Client: My target is a polymerase beta nucleotidyltransferase domain-containing protein from Pseudomonadota.

Target sequence: MFLSAQELQRVKQILRTHVPTLTVWAFGSRVHGRHLKPFSDLDLALITATELPWDKYTALKEAFSESDLPFRVDIIDWFTTSAHFRAIIQQEYCLIQTPGVTE

Starting minibinder: SRRRRRANLELAKLLYKVIFGNDDYTDEELEKLAEYAEEAVESYKRTGDARKVLEQLLDLIVFKGKYQFGVEAVDYDVEAAYQIFLAHLEANQ

The predicted pose of the binder on its target:
Amino acid sequence: MFLSAQELQRVKQILRTHVPTLTVWAFGSRVHGRHLKPFSDLDLALITATELPWDKYTALKEAFSESDLPFRVDIIDWFTTSAHFRAIIQQEYCLIQTPGVTE
Amino acid sequence: SRRRRRANLELAKLLYKVIFGNDDYTDEELEKLAEYAEEAVESYKRTGDARKVLEQLLDLIVFKGKYQFGVEAVDYDVEAAYQIFLAHLEANQ
């Protein structure tokens, strides 16, 4: 994945704080490296079985926005993601978080 | 209420046109945006921050447009969207 170990640790900390029960995948240019720029977004898919509530979505977006990360973090809700984009994401992703797994 | 539901549907239509540059929405897309409009109004009631709530709403609409509806946002006028939202809050409170 195309981000520093320090940046990845911050992302994991925020996710564990806000959505500890969700599987989370990274996708996009920071995973496959194509068209990657220094400040390319980090794209995260929250693997949801029901639509992510407004309050959770906005709290998570705000947490990333207020962090010291040098890039934006885009968050998608798997439940409401089209079959077309699900297929694209499933071809090239990195597992970032699993629920209930202690490491 | 039916009055508030109708108002949220009208807000959804206006925001869709501003954000996506057309009015080719389906009934399902419009209903979903009206749900988000209701959530935004409730968030405004809790926070009192219309600008922040609108920016959160715009971010969500752009995101759902791309990954759920398959439509891309244009380089839209954020201030126009904000004035539309303010008018909605004023008329429906």

How does the binder sit?

Consultant: Every structure and outcome here is a model's prediction, plausible but untested. The binder's second and third helices surround W54, a tryptophan on a target helix, using E39, A40, S43, Q56, L57 and L60. Binder F63 and Y67 lie against a target strand around I76. Binder K32, R46, K52, D59 and K64 form salt bridges.

Client: The first candidate is E39Q+L60K+F63N. Binder E39 rests on target W54, L60 on target W54 and Y57, and F63 on target Y57, I75 and I76. Does it hold on more tightly?

Consultant: Seemingly yes, with a much firmer predicted grip. Q39 and K60 keep their predecessors' packing. N63 hydrogen-bonds to target D74 and the I75 backbone, and binder Y67 also bonds to D74, though binder K64 loses its salt bridges. A small amide may suit the strand's polar groups better than a ring, but the mutations share the credit. This becomes the running best.

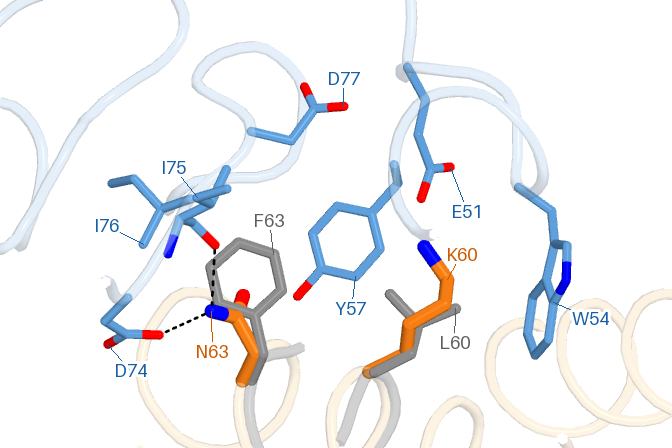
F63N and L60K near target W54, Y57, D74 and I75, with old side chains gray, new ones orange and target residues blue. These views use one predicted model apiece and draw its polar contacts as dashes; the text follows the consensus of the predictions, so the two can differ.

Client: In V53K+Q56Y+Y67N, V53 grazes target W54, and Q56 lies on target W54 and T58. Y67 packs against target F27, I76 and F85 and bonds to target D74 and S82. What happens to engagement?

Consultant: Probably far weaker engagement. The model cannot place this candidate reliably. Asparagine may be too small to fill the tyrosine's hydrophobic niche, though the other mutations could contribute.

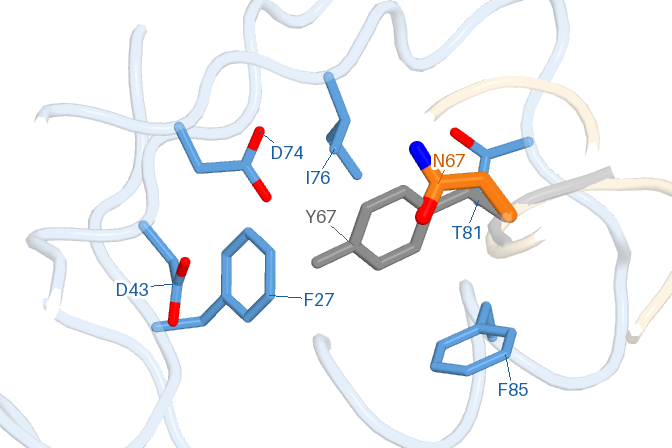
Y67N overlaid on the earlier pose, near target F27, I76 and F85.

Client: With R46E+L57F+Q68H, R46 pairs with target D55, L57 touches target W54, and Q68 touches target T80. Is this a poorer binder than the running best?

Consultant: Yes, predicted to be much poorer. F57 still meets W54 and H68 bonds to the T80 backbone, but E46 has no lasting partner, the pose shifts, and binder Q56 leaves W54. Reversing the charge near an aspartate plausibly hurts.

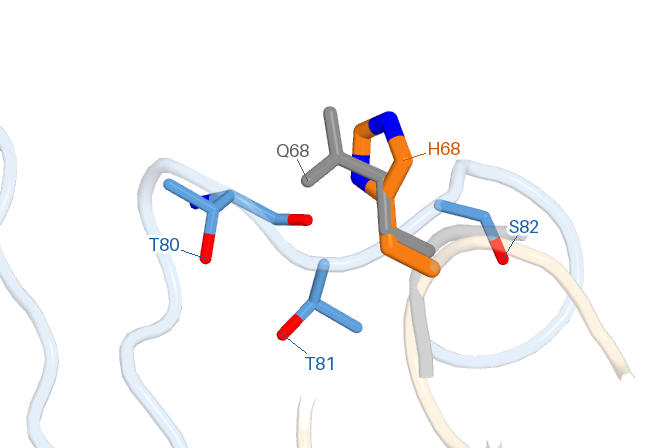
Q68H beside target T80, T81 and S82.

Client: A40L+K52R alters A40, against target W54, and K52, paired with target E62. Is the hold tighter?

Consultant: Seemingly not; its predicted grip loosens sharply, with no dependable pose. Arginine preserves the charge, so my suspicion falls on leucine crowding the tryptophan.

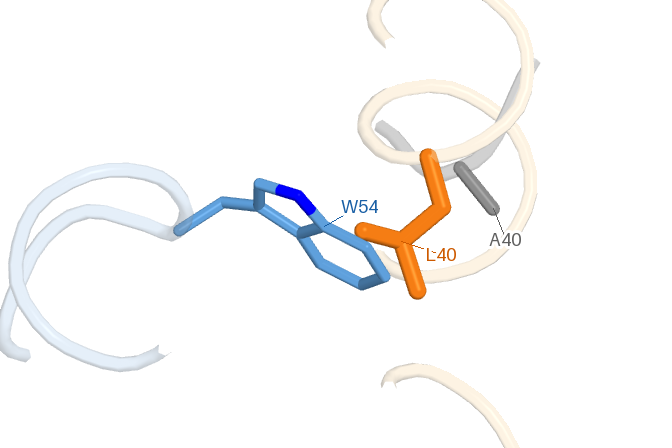
A40L overlaid on the earlier pose, beside target W54.

Client: N63Y+Q68Y replaces N63, bonded to target D74 and I75, and Q68, resting on target T80. What do you predict for engagement?

Consultant: Probably much weaker engagement, and the binder's placement is uncertain. Tyrosine is unlikely to reproduce the short amide's hydrogen bonds, and two added rings may be hard to accommodate.

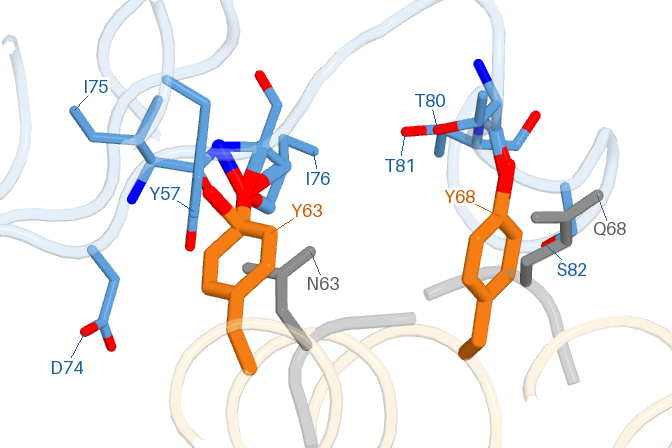
N63Y and Q68Y near target D74, I75 and T80.

Client: In D59H+K60A, D59 bonds to target Y57 and pairs with target K61, while K60 lies on target W54 and Y57. Is it a poorer binder?

Consultant: Yes, far poorer in the model. H59 merely packs against K61, without either polar link. A60 still touches both rings, but binder A40 and S43 lose W54. Losing the acid and shrinking the aromatic cover may both cost.

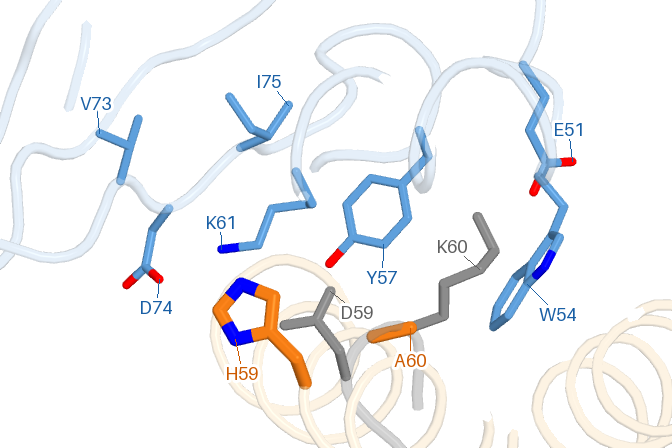
D59H and K60A near target W54, Y57 and K61.

Client: Consider A40I+Q56Y+Y67M. A40 and Q56 flank target W54, and Y67 sits among target F27, I76 and F85, bonded to target D74. Does it grip harder?

Consultant: Seemingly not; the computed grip is far looser. Y56 reaches target K61 and E62, and M67 keeps the hydrophobic packing and the backbone bonds to target S82. Yet I40 hardly reaches W54, the pose moves, and both binder bonds to D74 disappear. The new contacts apparently cannot compensate.

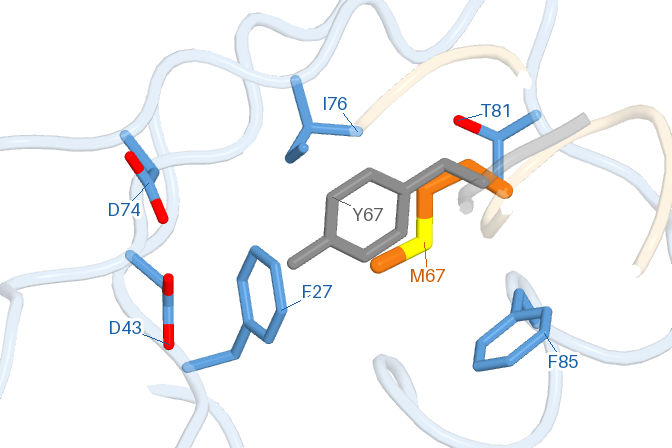
Y67M near target F27, D74, I76 and F85.

Client: Q39L+S43I+R46S changes Q39 and S43, both on target W54, and R46, paired with target D55. How does engagement respond?

Consultant: Probably weaker engagement. L39 and I43 stay on W54, but binder A40 loses it. S46 has no stable contact, and binder K32 lets go of target E51. Extra hydrophobicity seems not to repay the lost salt bridges.

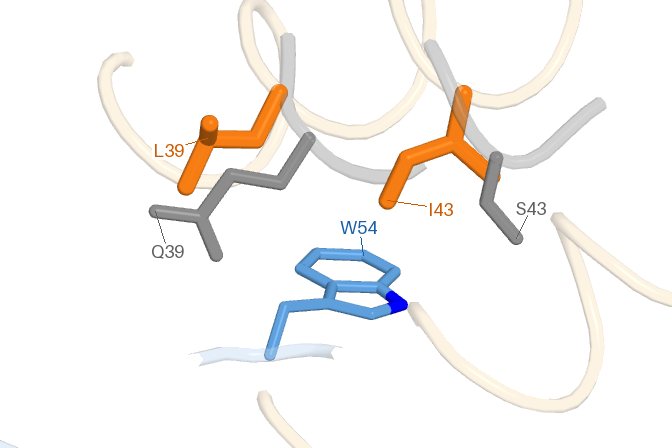
S43I and Q39L beside target W54.

Client: For K32R+K60Y+K64T, K32 pairs with target E51, K60 covers target W54 and Y57, and K64 bonds to target T80. Is binding poorer?

Consultant: Yes, predicted to be much poorer. R32 and Y60 keep the same partners, but T64 makes no lasting contact, and binder Y36 loses its bond to E51. Threonine is probably too short to reach, and the ring at 60 may fit badly.

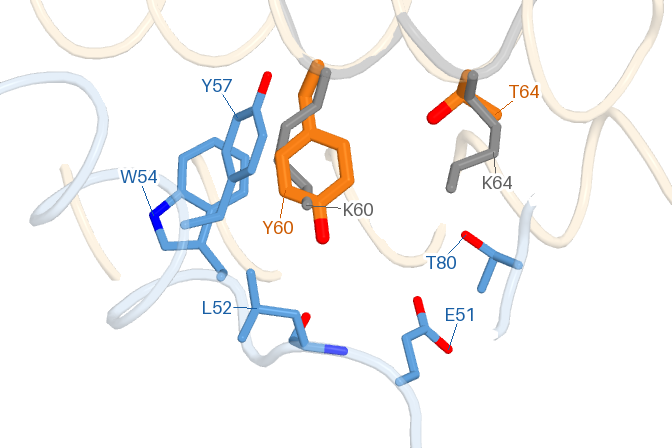
K60Y and K64T near target E51, W54, Y57 and T80.

Client: Y36R+L57F replaces Y36, hydrogen-bonded to target E51, and L57, against target W54. Does it hold more tightly?

Consultant: Seemingly not; the modelled grip is far weaker, with no trustworthy pose. Arginine could in principle pair with glutamate, but both candidates containing L57F fare badly, hinting at limited room beside W54.

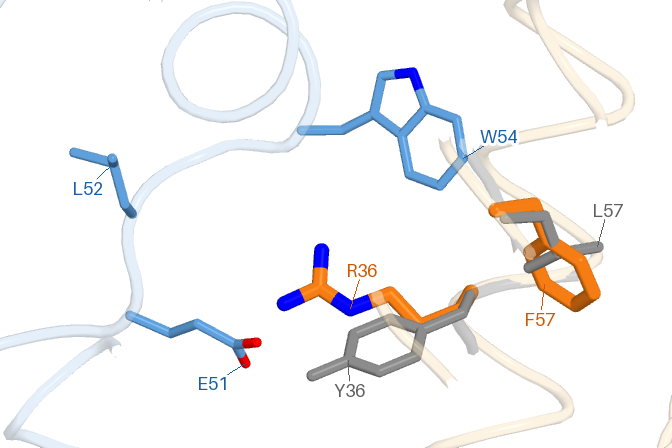
Y36R and L57F overlaid on the earlier pose, near target E51 and W54.

Client: Y36F+A40L+S43N changes Y36, bonded to target E51, along with A40 and S43 on target W54. What is the consequence for engagement?

Consultant: Probably far weaker engagement, without a settled placement. Phenylalanine lacks the hydroxyl that can bond to E51, and the two larger side chains may crowd W54.

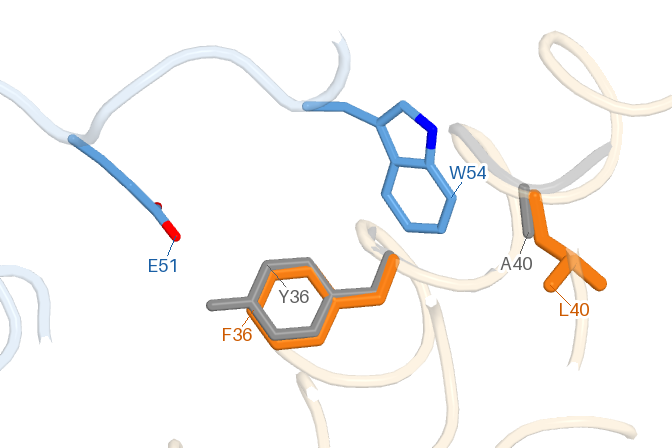
Y36F and A40L overlaid on the earlier pose, near target E51 and W54.

Client: In A40M+L57M+K64T, A40 and L57 touch target W54, and K64 bonds to target T80. Is this a poorer binder?

Consultant: Yes, a poorer one by prediction. M57 stays on W54, but M40 and T64 have no stable partners. Binder S43 loses W54, and binder Y67 loses target D74. Even flexible methionine seems unable to stand in for the small alanine.

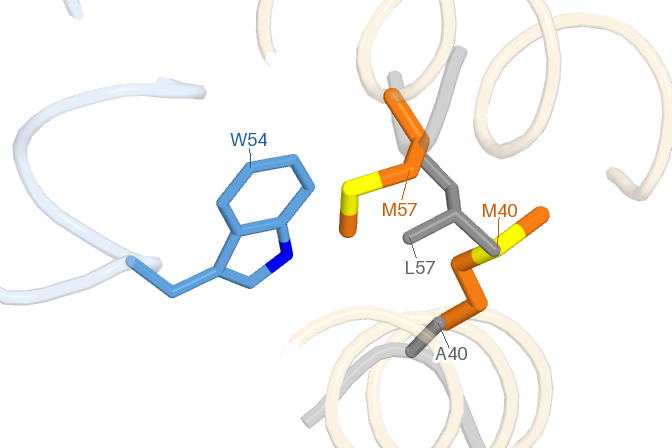
L57M and A40M beside target W54.

Client: Q39E+K60L+H88F restores two starting residues. Q39 touches target W54, K60 touches target W54 and Y57, and H88, in the fourth helix, has no regular target contact. Is the grip tighter?

Consultant: Seemingly yes, it is predicted to tighten. E39 and L60 keep that packing, while F88 stays off the interface. Binder K64 regains salt bridges to target E51 and D77, perhaps helped by removing a nearby positive charge, and leucine should suit the aromatic rings. This is now the running best. Of the first candidate's mutations only F63N remains, suggesting it drove that gain.

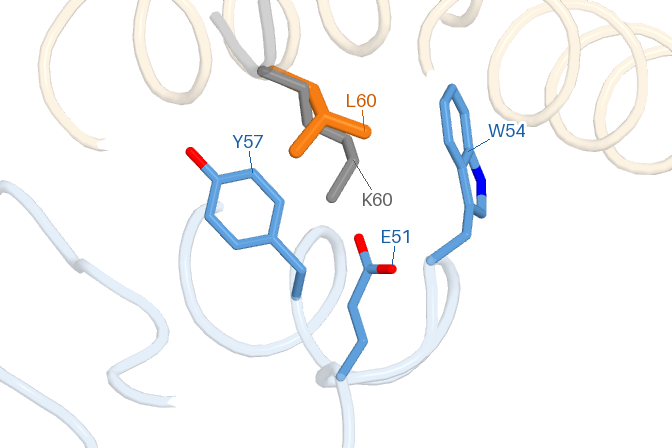
K60L near target E51, W54 and Y57.

Client: D24N+Q68G alters D24, a loop residue without a steady target partner, and Q68, on target T80. What do you expect for engagement?

Consultant: Probably stronger engagement. N24 remains uninvolved, G68 only brushes target T80 and S82, and binder Y36 now also packs against target E51. Glycine may ease the fit against the target's loop, but the contacts explain little, and D24N could matter too. Both mutations join the running best.

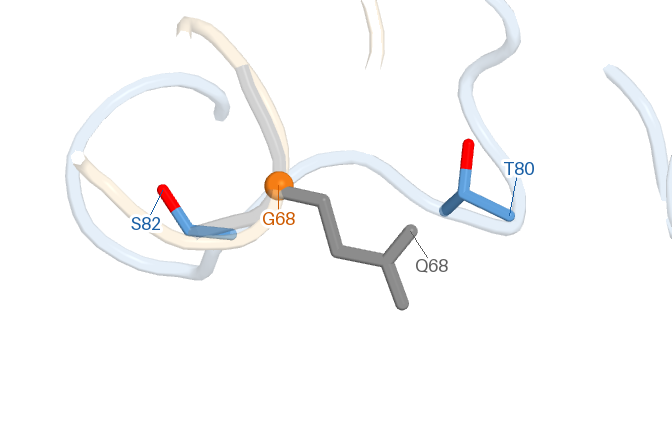
Q68G beside target T80 and S82.

Client: With L57I+L60F, both leucines pack against target W54, and L60 also meets target Y57. Is binding poorer?

Consultant: Yes, far poorer in the prediction. I57 and F60 touch the same residues, so the contacts do not explain it. Shape may, since isoleucine branches close to the backbone and phenylalanine is larger and rigid.

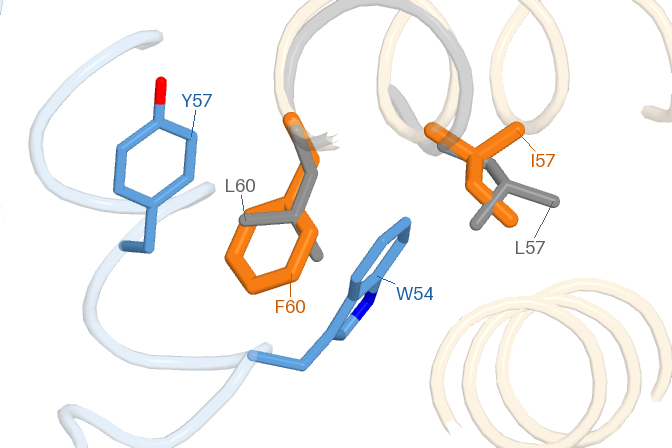
L60F and L57I against target W54 and Y57.

Client: N63K+G68D replaces N63, bonded to target D74 and I75, and G68, skimming target T80 and S82. Does it hold on more tightly?

Consultant: Seemingly not; its predicted grip loosens greatly. K63 forms a salt bridge with D74 but lacks the I75 backbone bond, and D68 packs against T80. The pose shifts, and binder K64 loses target E51. Precise geometry probably matters more here than simply matching charges.

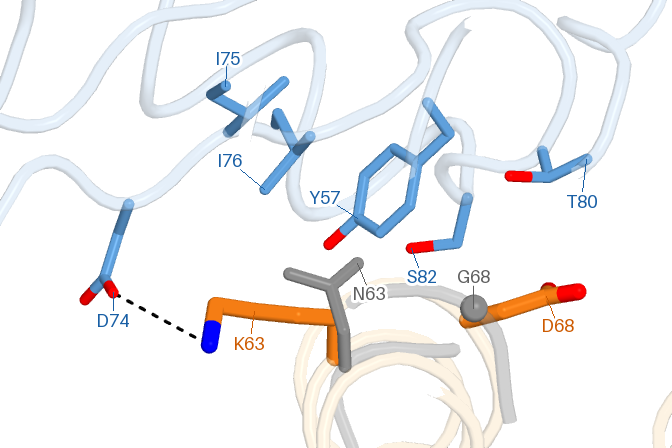
N63K and G68D near target D74, I75 and T80.

Client: Which design is best overall, and what does this target want?

Consultant: It is the one carrying D24N+F63N+Q68G+H88F, predicted to bind far better than the start, with a confidently modelled interface.

Final sequence: SRRRRRANLELAKLLYKVIFGNDNYTDEELEKLAEYAEEAVESYKRTGDARKVLEQLLDLIVNKGKYGFGVEAVDYDVEAAYQIFLAFLEANQ

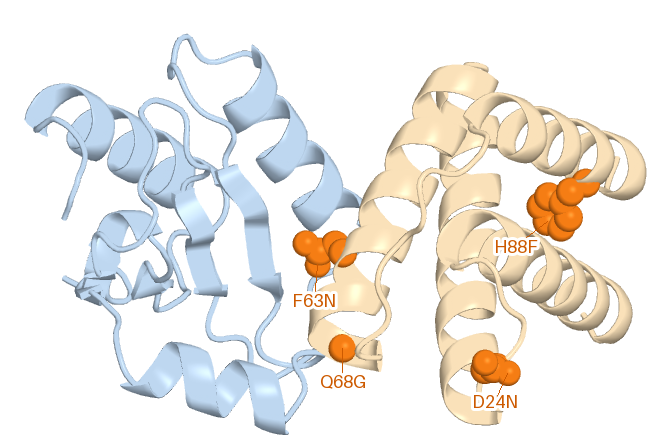
The final complex, with the target pale blue, the binder pale orange and side chains that differ from the start as orange spheres.

Consultant: The predictions favor a close fit around target W54, with small binder residues at 40 and 43 and leucines at 57 and 60. Along the target strand, they favor a short amide at binder 63, bonding to D74 and the I75 backbone. Tyrosine at binder 67 both packs against target I76 and F85 and bonds to D74, while glycine suits binder 68.

They also favor keeping the polar rim: binder K32 and Y36 with target E51, binder R46 with target D55, binder K52 with target E62, binder D59 with target Y57 and K61, and binder K64 with target E51, D77 and T80.

Candidates that enlarge binder 40, put rings at 57 or 60, replace N63 or Y67, or remove the charge of R46, D59 or K64 are all predicted to bind less well. Because the mutations come in groups, these preferences are inferences, and no single position is settled.